The target is a bacterial nucleotidyltransferase: MQKDDLVYLGHMLDTARKAFDKTRGKGRLDYDGDENLRLALAHLIQIIGEAARRVSSEGRTSHPEIPWSDIMGMRHKVVHDYLDVDEDIVWEVVTSDLPSLVSALERIVPPEEVGA

The starting design is an 84-residue minibinder: GLSFEELFEILREAMKKNGFSFFAMLYFAGALRKDATADEFLEKEEEEIEDFLEIFEDDEEMYERAKEKLEKLFEDIEEALAER

Computed backbone of the complex, before any changes:
Amino acid sequence: MQKDDLVYLGHMLDTARKAFDKTRGKGRLDYDGDENLRLALAHLIQIIGEAARRVSSEGRTSHPEIPWSDIMGMRHKVVHDYLDVDEDIVWEVVTSDLPSLVSALERIVPPEEVGA
Amino acid sequence: GLSFEELFEILREAMKKNGFSFFAMLYFAGALRKDATADEFLEKEEEEIEDFLEIFEDDEEMYERAKEKLEKLFEDIEEALAER
């Protein structure tokens, strides 16, 4: 695993937690009625994908339980076809897929400690 | 032609069978068109698969892994459409 991989994995974890937490206590009607939430979630999944892109090939190969190509394809779609981004699928990504991604990343990224 | 709902379900089930997540659904669901013929749907999904693989052309390990999954995905979609 490359020297900087843990930085990007940590960024993925922090961002995934933030995105999922924004849906806490909210339903689809809340999402449909809140443009700021829709924009924030789309932006946060883009950030997750950007961090994933920066993890080295060795780092990605070491953690095959993370759906790397799926996440990078998602980021590509959001960046290059933003007018065609399906907000229904964004909601499903955040509510259905991020909990599993968070769990996987928590097994990889050590808890932050004051190292010295 | 097939309804949007039929095409969505075919795509969703084939993706799930081949280990894709909803992360990837954002990419491939954009190709769905209401009342597309099976041939029109297959042609568009094949194009999306080729474009998806181009994202990874500089990473041989990721390219080969994605290619393997996507070849199985396309085969399963073809099979599901042939049964209809």

The site is largely helical. The target offers hydrophobic side chains such as Ile71, Met74, Ile89 and Val93 among charged ones such as Arg60, Asp70, Arg75 and Asp97. All structures and binding outcomes here are computed predictions, with no affinity measurements behind them.

## Positions 21, 22 and 62

Problem: What follows from changing the binder's loop serine 21 to glutamine, phenylalanine 22 to tyrosine in helix 2, and methionine 62 to tyrosine in helix 4?

Solution: Predicted affinity falls, so the starting design remains the incumbent, the best so far. Originally, Ser21 hydrogen-bonds to target Asp70, Phe22 lies against target Val93, and Met62 meets target Trp68. The candidate cannot be placed reliably, and no single substitution can be blamed.

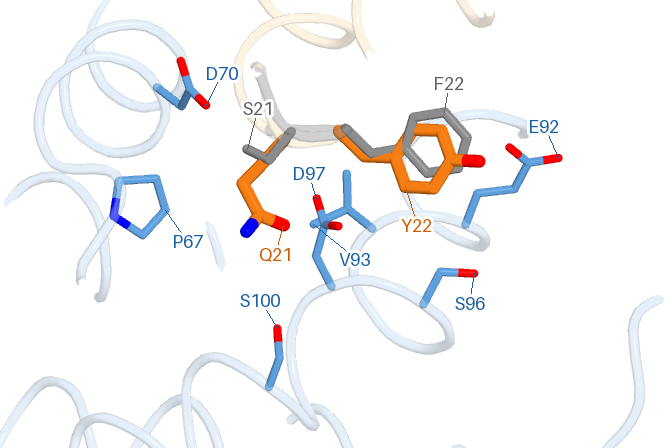
Serine 21 to glutamine and phenylalanine 22 to tyrosine, old side chains gray and new orange, with target Asp70, Val93 and Asp97 in blue. Each close-up shows one of several predicted models, with close polar atoms joined by dashes; the description keeps to bonds found in a majority of the models.

## Position 80

Problem: Does changing alanine 80 to glycine in binder helix 4 matter?

Solution: Predicted affinity rises, and the substitution is kept. Neither residue has a lasting contact with the target, so contacts do not explain the gain.

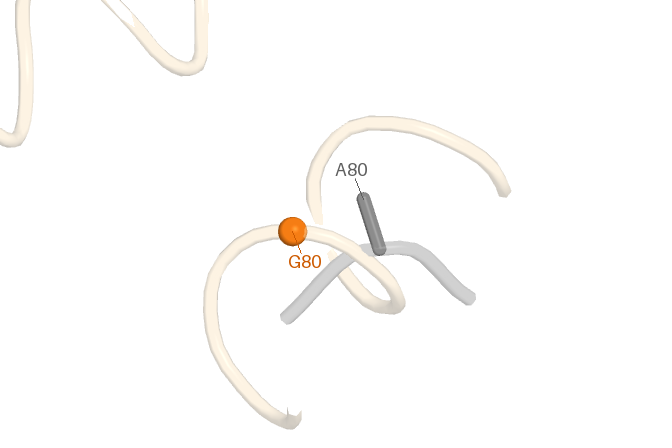
Alanine 80 to glycine, with no target residue near enough to draw.

## Position 56

Problem: How does phenylalanine 56 to serine fare in binder helix 3?

Solution: It scores far below the incumbent and is dropped. Phe56 rests against target Ser69 and Met72, while the serine candidate has no dependable binding arrangement. A small polar side chain probably leaves this surface uncovered.

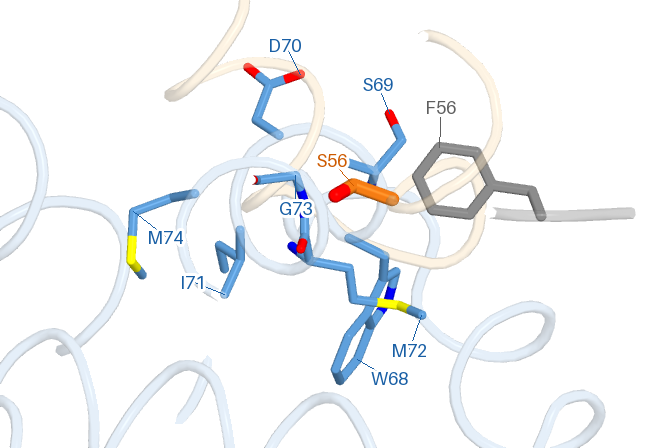
Phenylalanine 56 to serine, overlaid on the earlier pose beside target Ser69 and Met72.

## Position 23

Problem: What does phenylalanine 23 to isoleucine do in binder helix 2?

Solution: Predicted binding is greatly reduced, so Phe23 stays. It nestles among target Ile71, Met74, Val93 and Leu98, and with isoleucine the binder's placement becomes uncertain. Both are hydrophobic, which suggests that the ring's size and shape matter.

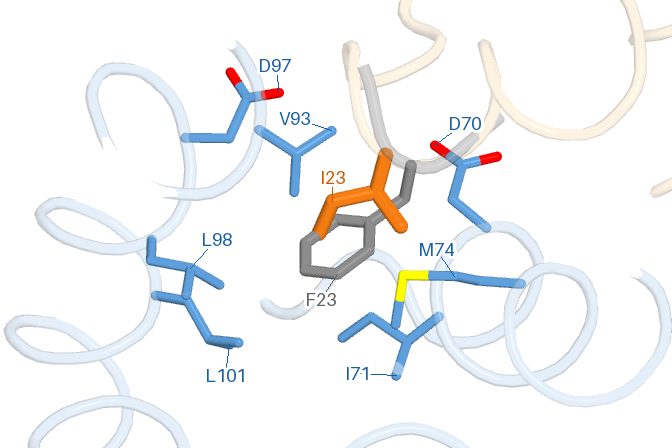
Phenylalanine 23 to isoleucine among target Ile71, Met74, Val93 and Leu98.

## Position 21

Problem: What about serine 21 to asparagine, in the loop before binder helix 2?

Solution: Predicted affinity decreases sharply, and serine stays. Ser21 hydrogen-bonds to target Asp70 through both backbone and side chain; the candidate has no reliable placement. Asparagine, and perhaps glutamine earlier, may be too large for that geometry.

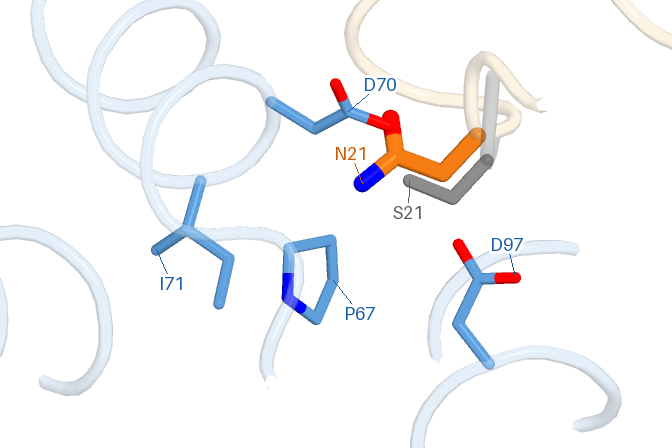
Serine 21 to asparagine, overlaid on the earlier pose near target Asp70 and Asp97.

## Position 55

Problem: How does isoleucine 55 to aspartate, in binder helix 3, compare?

Solution: It scores above the incumbent and replaces it. Ile55 simply leans on target His76. Asp55 adds a hydrogen bond to that histidine, touches target Arg53 and forms a salt bridge with target Arg75. A polar residue seems to suit this basic patch, though contacts also shift elsewhere.

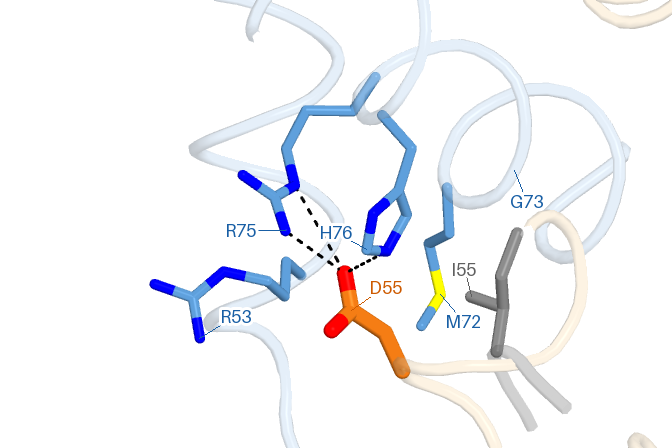
Isoleucine 55 to aspartate beside target Arg53, Arg75 and His76.

## Position 26

Problem: What is the effect of leucine 26 to tyrosine in binder helix 2?

Solution: The substitution is predicted to be very harmful and is discarded. Both residues touch target Ile89 and Val90, but tyrosine trades target Val78 for Met74 and Val85. Binder Tyr27 loses target Met74, and binder Lys34 its salt bridge with target Asp81, so the larger ring may displace the helix.

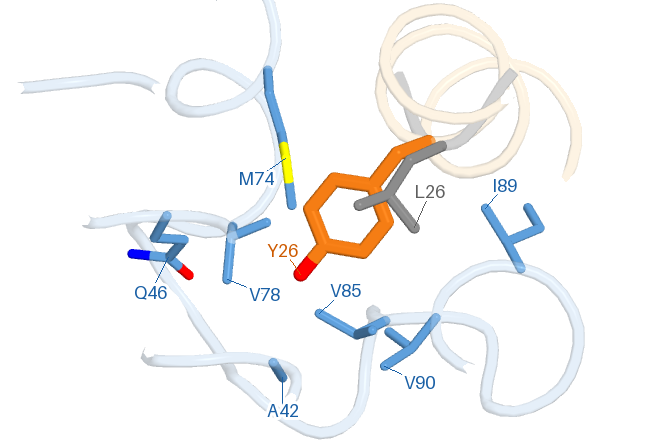
Leucine 26 to tyrosine among target Met74, Val78, Val85 and Ile89.

## Position 8

Problem: What comes of phenylalanine 8 to lysine in binder helix 1?

Solution: Predicted affinity increases, and lysine is carried forward. Phe8 touches target Ile89, whereas Lys8 forms salt bridges with target Asp86 and Asp88. Opposite charges plausibly help in this design, even though binder Glu5 now sits near the like-charged Asp88.

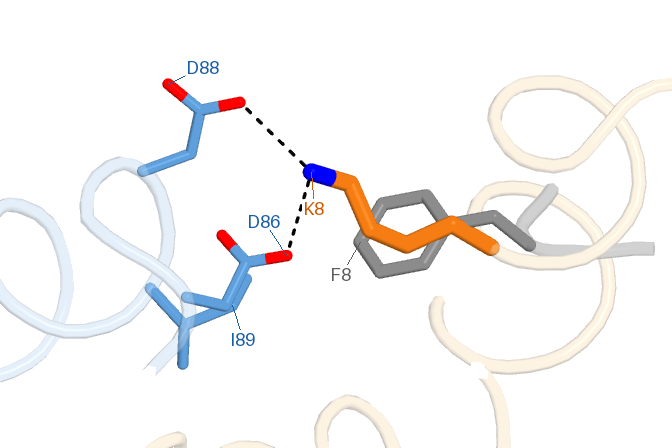
Phenylalanine 8 to lysine near target Asp86, Asp88 and Ile89.

## Positions 27, 54 and 66

Problem: How does the binder respond to tyrosine 27 to glutamine (helix 2), glutamate 54 to alanine (helix 3) and alanine 66 to threonine (helix 4)?

Solution: Predicted binding is reduced, and the incumbent stands. Tyr27 lies against target Met74 and Lys77, which glutamine only grazes. Ala54 loses a faint contact with target His76, while Thr66 sits more firmly on target Ser69. Their separate effects are unknown.

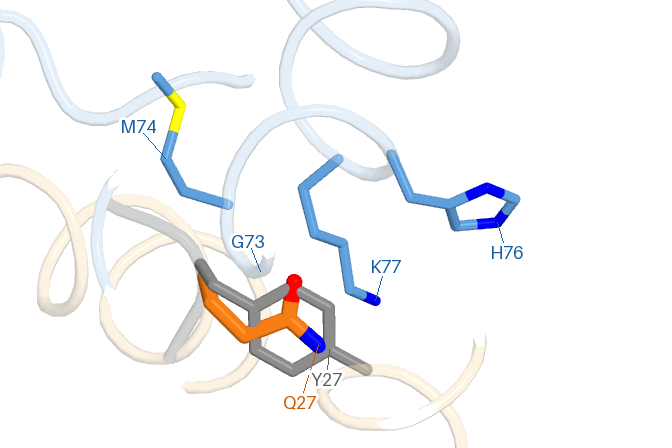
Tyrosine 27 to glutamine beside target Gly73, Met74 and Lys77.

## Positions 30, 52 and 66

Problem: What if the binder takes glycine 30 to aspartate (helix 2), phenylalanine 52 to histidine (helix 3) and alanine 66 to glutamine?

Solution: Predicted affinity falls steeply, and none is kept. Asp30 gains a salt bridge with target Lys77, and Gln66 a hydrogen bond to target Ser69. However, Phe52 covers target Ser69 and Gly73, while histidine merely brushes Ser69. Lost packing may outweigh the new polar contacts, though no substitution is isolated.

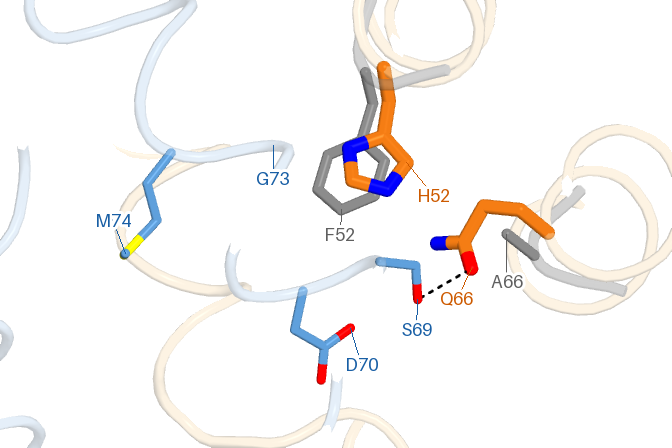
Phenylalanine 52 to histidine and alanine 66 to glutamine near target Ser69 and Gly73.

## Position 52

Problem: Where does phenylalanine 52 to proline leave the binder?

Solution: The candidate scores far below the incumbent and is rejected. The ring covering target Ser69 and Gly73 is gone, and no trustworthy complex emerges. Proline lacks a backbone amide hydrogen and may also distort helix 3.

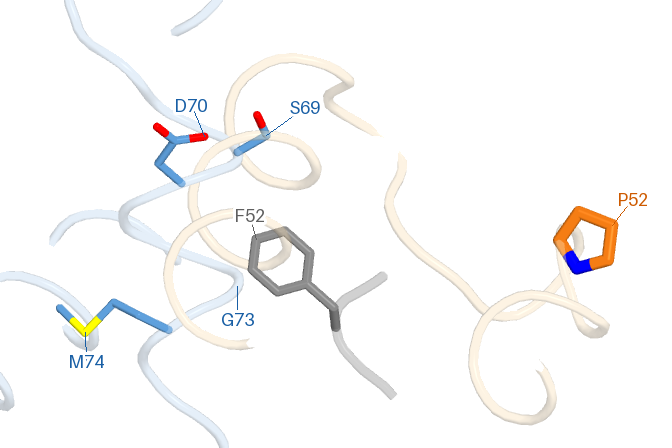
Phenylalanine 52 to proline, overlaid on the earlier pose by target Ser69 and Gly73.

## Positions 22, 56 and 69

Problem: What do phenylalanine 22 to asparagine, phenylalanine 56 to methionine and, in binder helix 4, lysine 69 to arginine do together?

Solution: Predicted binding is improved, and all are kept. Asn22 covers less surface than phenylalanine but adds a side-chain hydrogen bond to target Asp97. Met56 loses target Gly73 yet still reaches Ser69 and Met72. Binder Arg69 forms a salt bridge with target Asp70, where lysine has no stable partner. The credit belongs to the set.

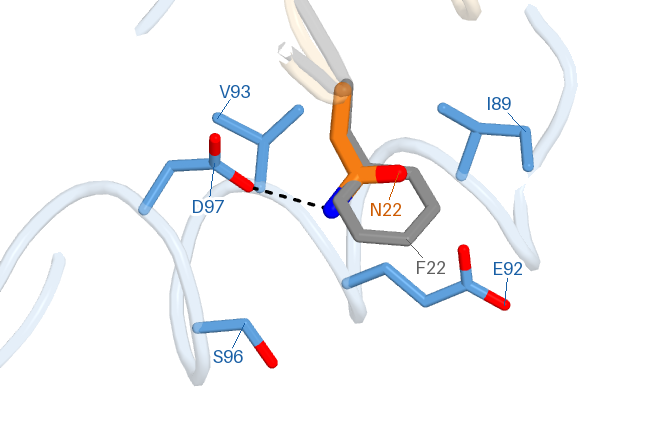
Phenylalanine 22 to asparagine beside target Val93 and Asp97.

## Positions 4, 57 and 62

Problem: How does the binder fare with phenylalanine 4 to tyrosine (helix 1), glutamate 57 to lysine (helix 3) and methionine 62 to leucine?

Solution: The combination is predicted to be helpful and becomes the incumbent. Tyr4, with its added hydroxyl, hydrogen-bonds to target Asp86, which phenylalanine only skims. Leu62 exchanges target Arg60 for Trp68 while retaining Ser69 and Met72. Binder position 57 makes no persistent contact either way. Any of these substitutions could contribute.

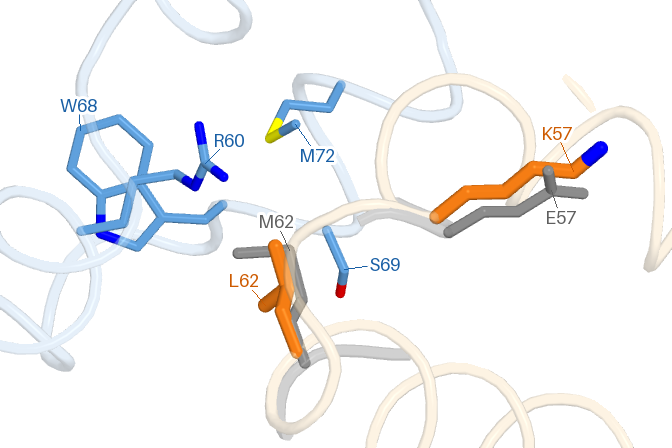
Methionine 62 to leucine and glutamate 57 to lysine, with target Arg60, Trp68 and Met72.

## Positions 25, 27 and 29

Problem: What results from methionine 25 to arginine, tyrosine 27 to alanine and alanine 29 to leucine, all in binder helix 2?

Solution: Predicted affinity decreases, and the set is dropped. Arg25 keeps methionine's contact with target Ile89 and adds a salt bridge to Glu92. Ala27 and Leu29 firm up faint contacts with target Met74 and Ile89, respectively. These gains do not explain the decline, but losses elsewhere might: binder Lys8 leaves Ile89, and binder Arg33 loses its hydrogen bond to the backbone of target Asp84.

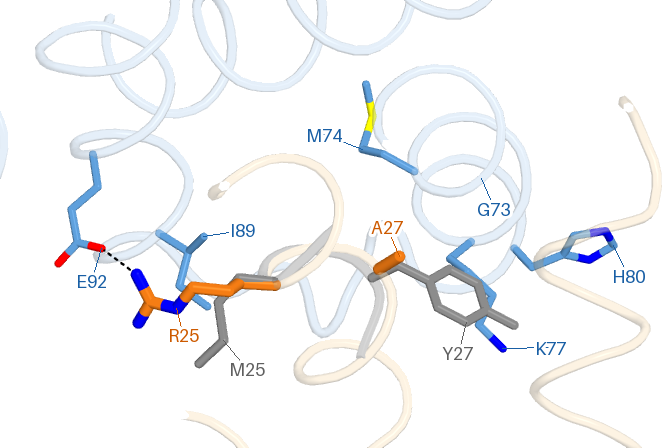
Tyrosine 27 to alanine and methionine 25 to arginine, with target Met74, Lys77, Ile89 and Glu92.

## Position 55 again

Problem: Does aspartate 55 to threonine in the binder make a difference?

Solution: Predicted binding is essentially unchanged, and Asp55 stays. Threonine gives up the salt bridge with target Arg75, but still touches Arg53 and hydrogen-bonds to the backbone of target Met72. The earlier gain over isoleucine may therefore reflect polarity more than charge.

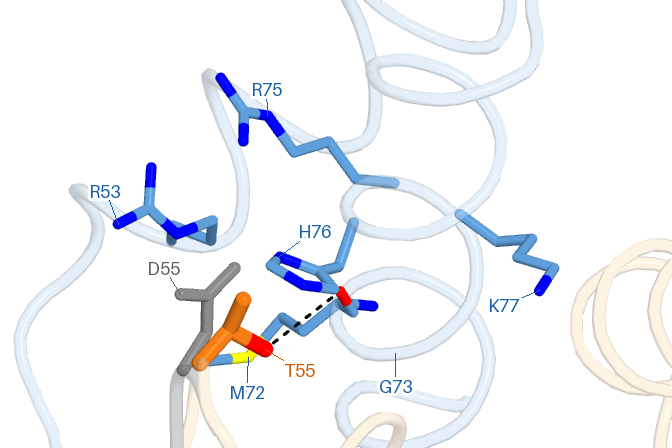
Aspartate 55 to threonine near target Arg53, Met72 and Arg75.

## Position 8 again

Problem: What happens on returning the binder's lysine 8 to phenylalanine?

Solution: The reversal is predicted to be harmless, scoring about level with the incumbent, which stays. Phe8 retains target Ile89 without the salt bridges to Asp86 and Asp88, and binder Tyr4 loses its hydrogen bond. Lysine's earlier advantage apparently depends on the surrounding design; the contacts do not show why.

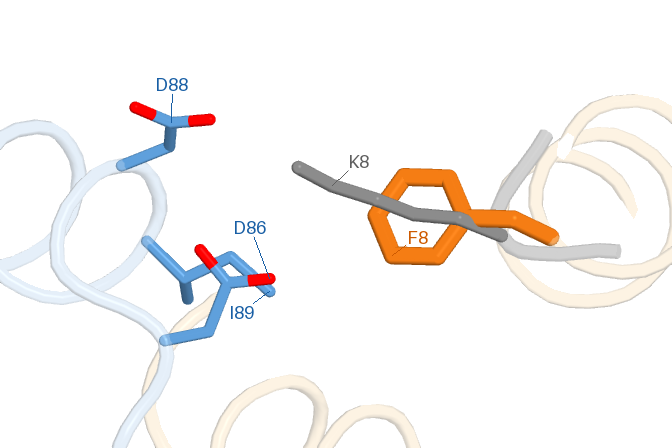
Lysine 8 to phenylalanine beside target Asp86, Asp88 and Ile89.

## Position 34

Problem: How does lysine 34 to threonine fare in binder helix 2?

Solution: Predicted affinity holds about steady, and the incumbent remains. Lys34 has no lasting contact in this design and threonine only grazes target Asp81, so little seems to be at stake.

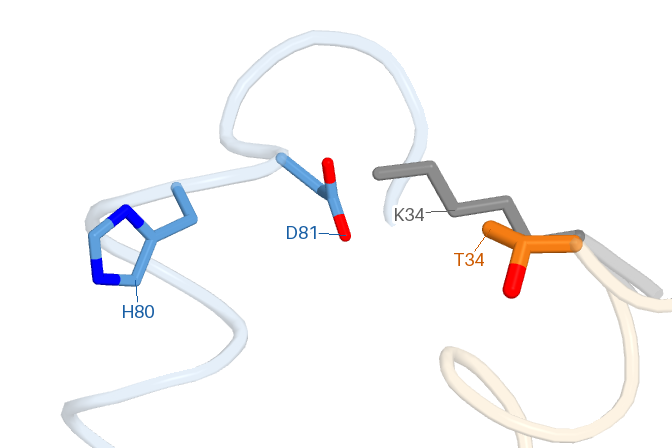
Lysine 34 to threonine near target His80 and Asp81.

## What this target wants

The best design comes from the candidate at positions 4, 57 and 62, and its predicted binding is far better than at the start: GLSYEELKEILREAMKKNGFSNFAMLYFAGALRKDATADEFLEKEEEEIEDFLEDMKDDEELYERAKERLEKLFEDIEEGLAER

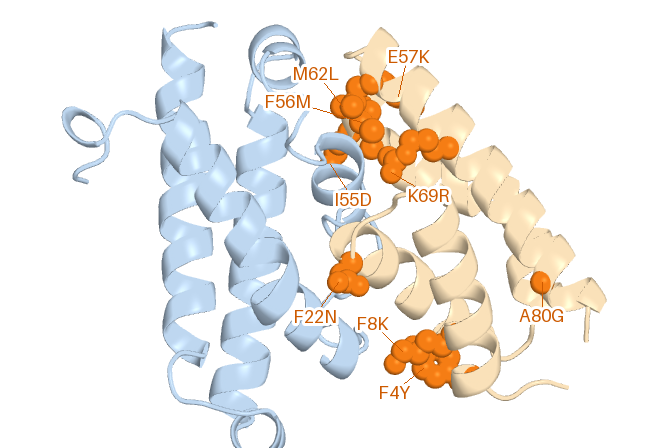
The final complex, with the target pale blue, the binder pale orange and side chains that differ from the start as orange spheres.

The predictions favor a closely fitted hydrophobic core on binder helix 2, with Phe23 among target Ile71, Met74, Val93 and Leu98, and Leu26 against target Ile89 and Val90. Beside it, they favor a small hydrogen-bonding residue, Ser21, facing target Asp70. The target surface around Ser69 and Met72 appears to want substantial nonpolar side chains, supplied by binder Phe52, Met56 and Leu62.

Around the edges, the predictions favor polar partners, notably aspartate or threonine at binder position 55. Binder Tyr4, Asn22 and Arg69 meet target Asp86, Asp97 and Asp70, respectively, although each arrives within a group of substitutions. Lysine at binder position 8 helps in one setting and is dispensable in another, and Gly80 helps for unexplained reasons.

In the binder, the predictions argue against enlarging Ser21, putting isoleucine at 23 or tyrosine at 26, introducing proline at 52, and shrinking position 56 to serine. An added salt bridge is no guarantee of better predicted binding, especially when packing is lost elsewhere.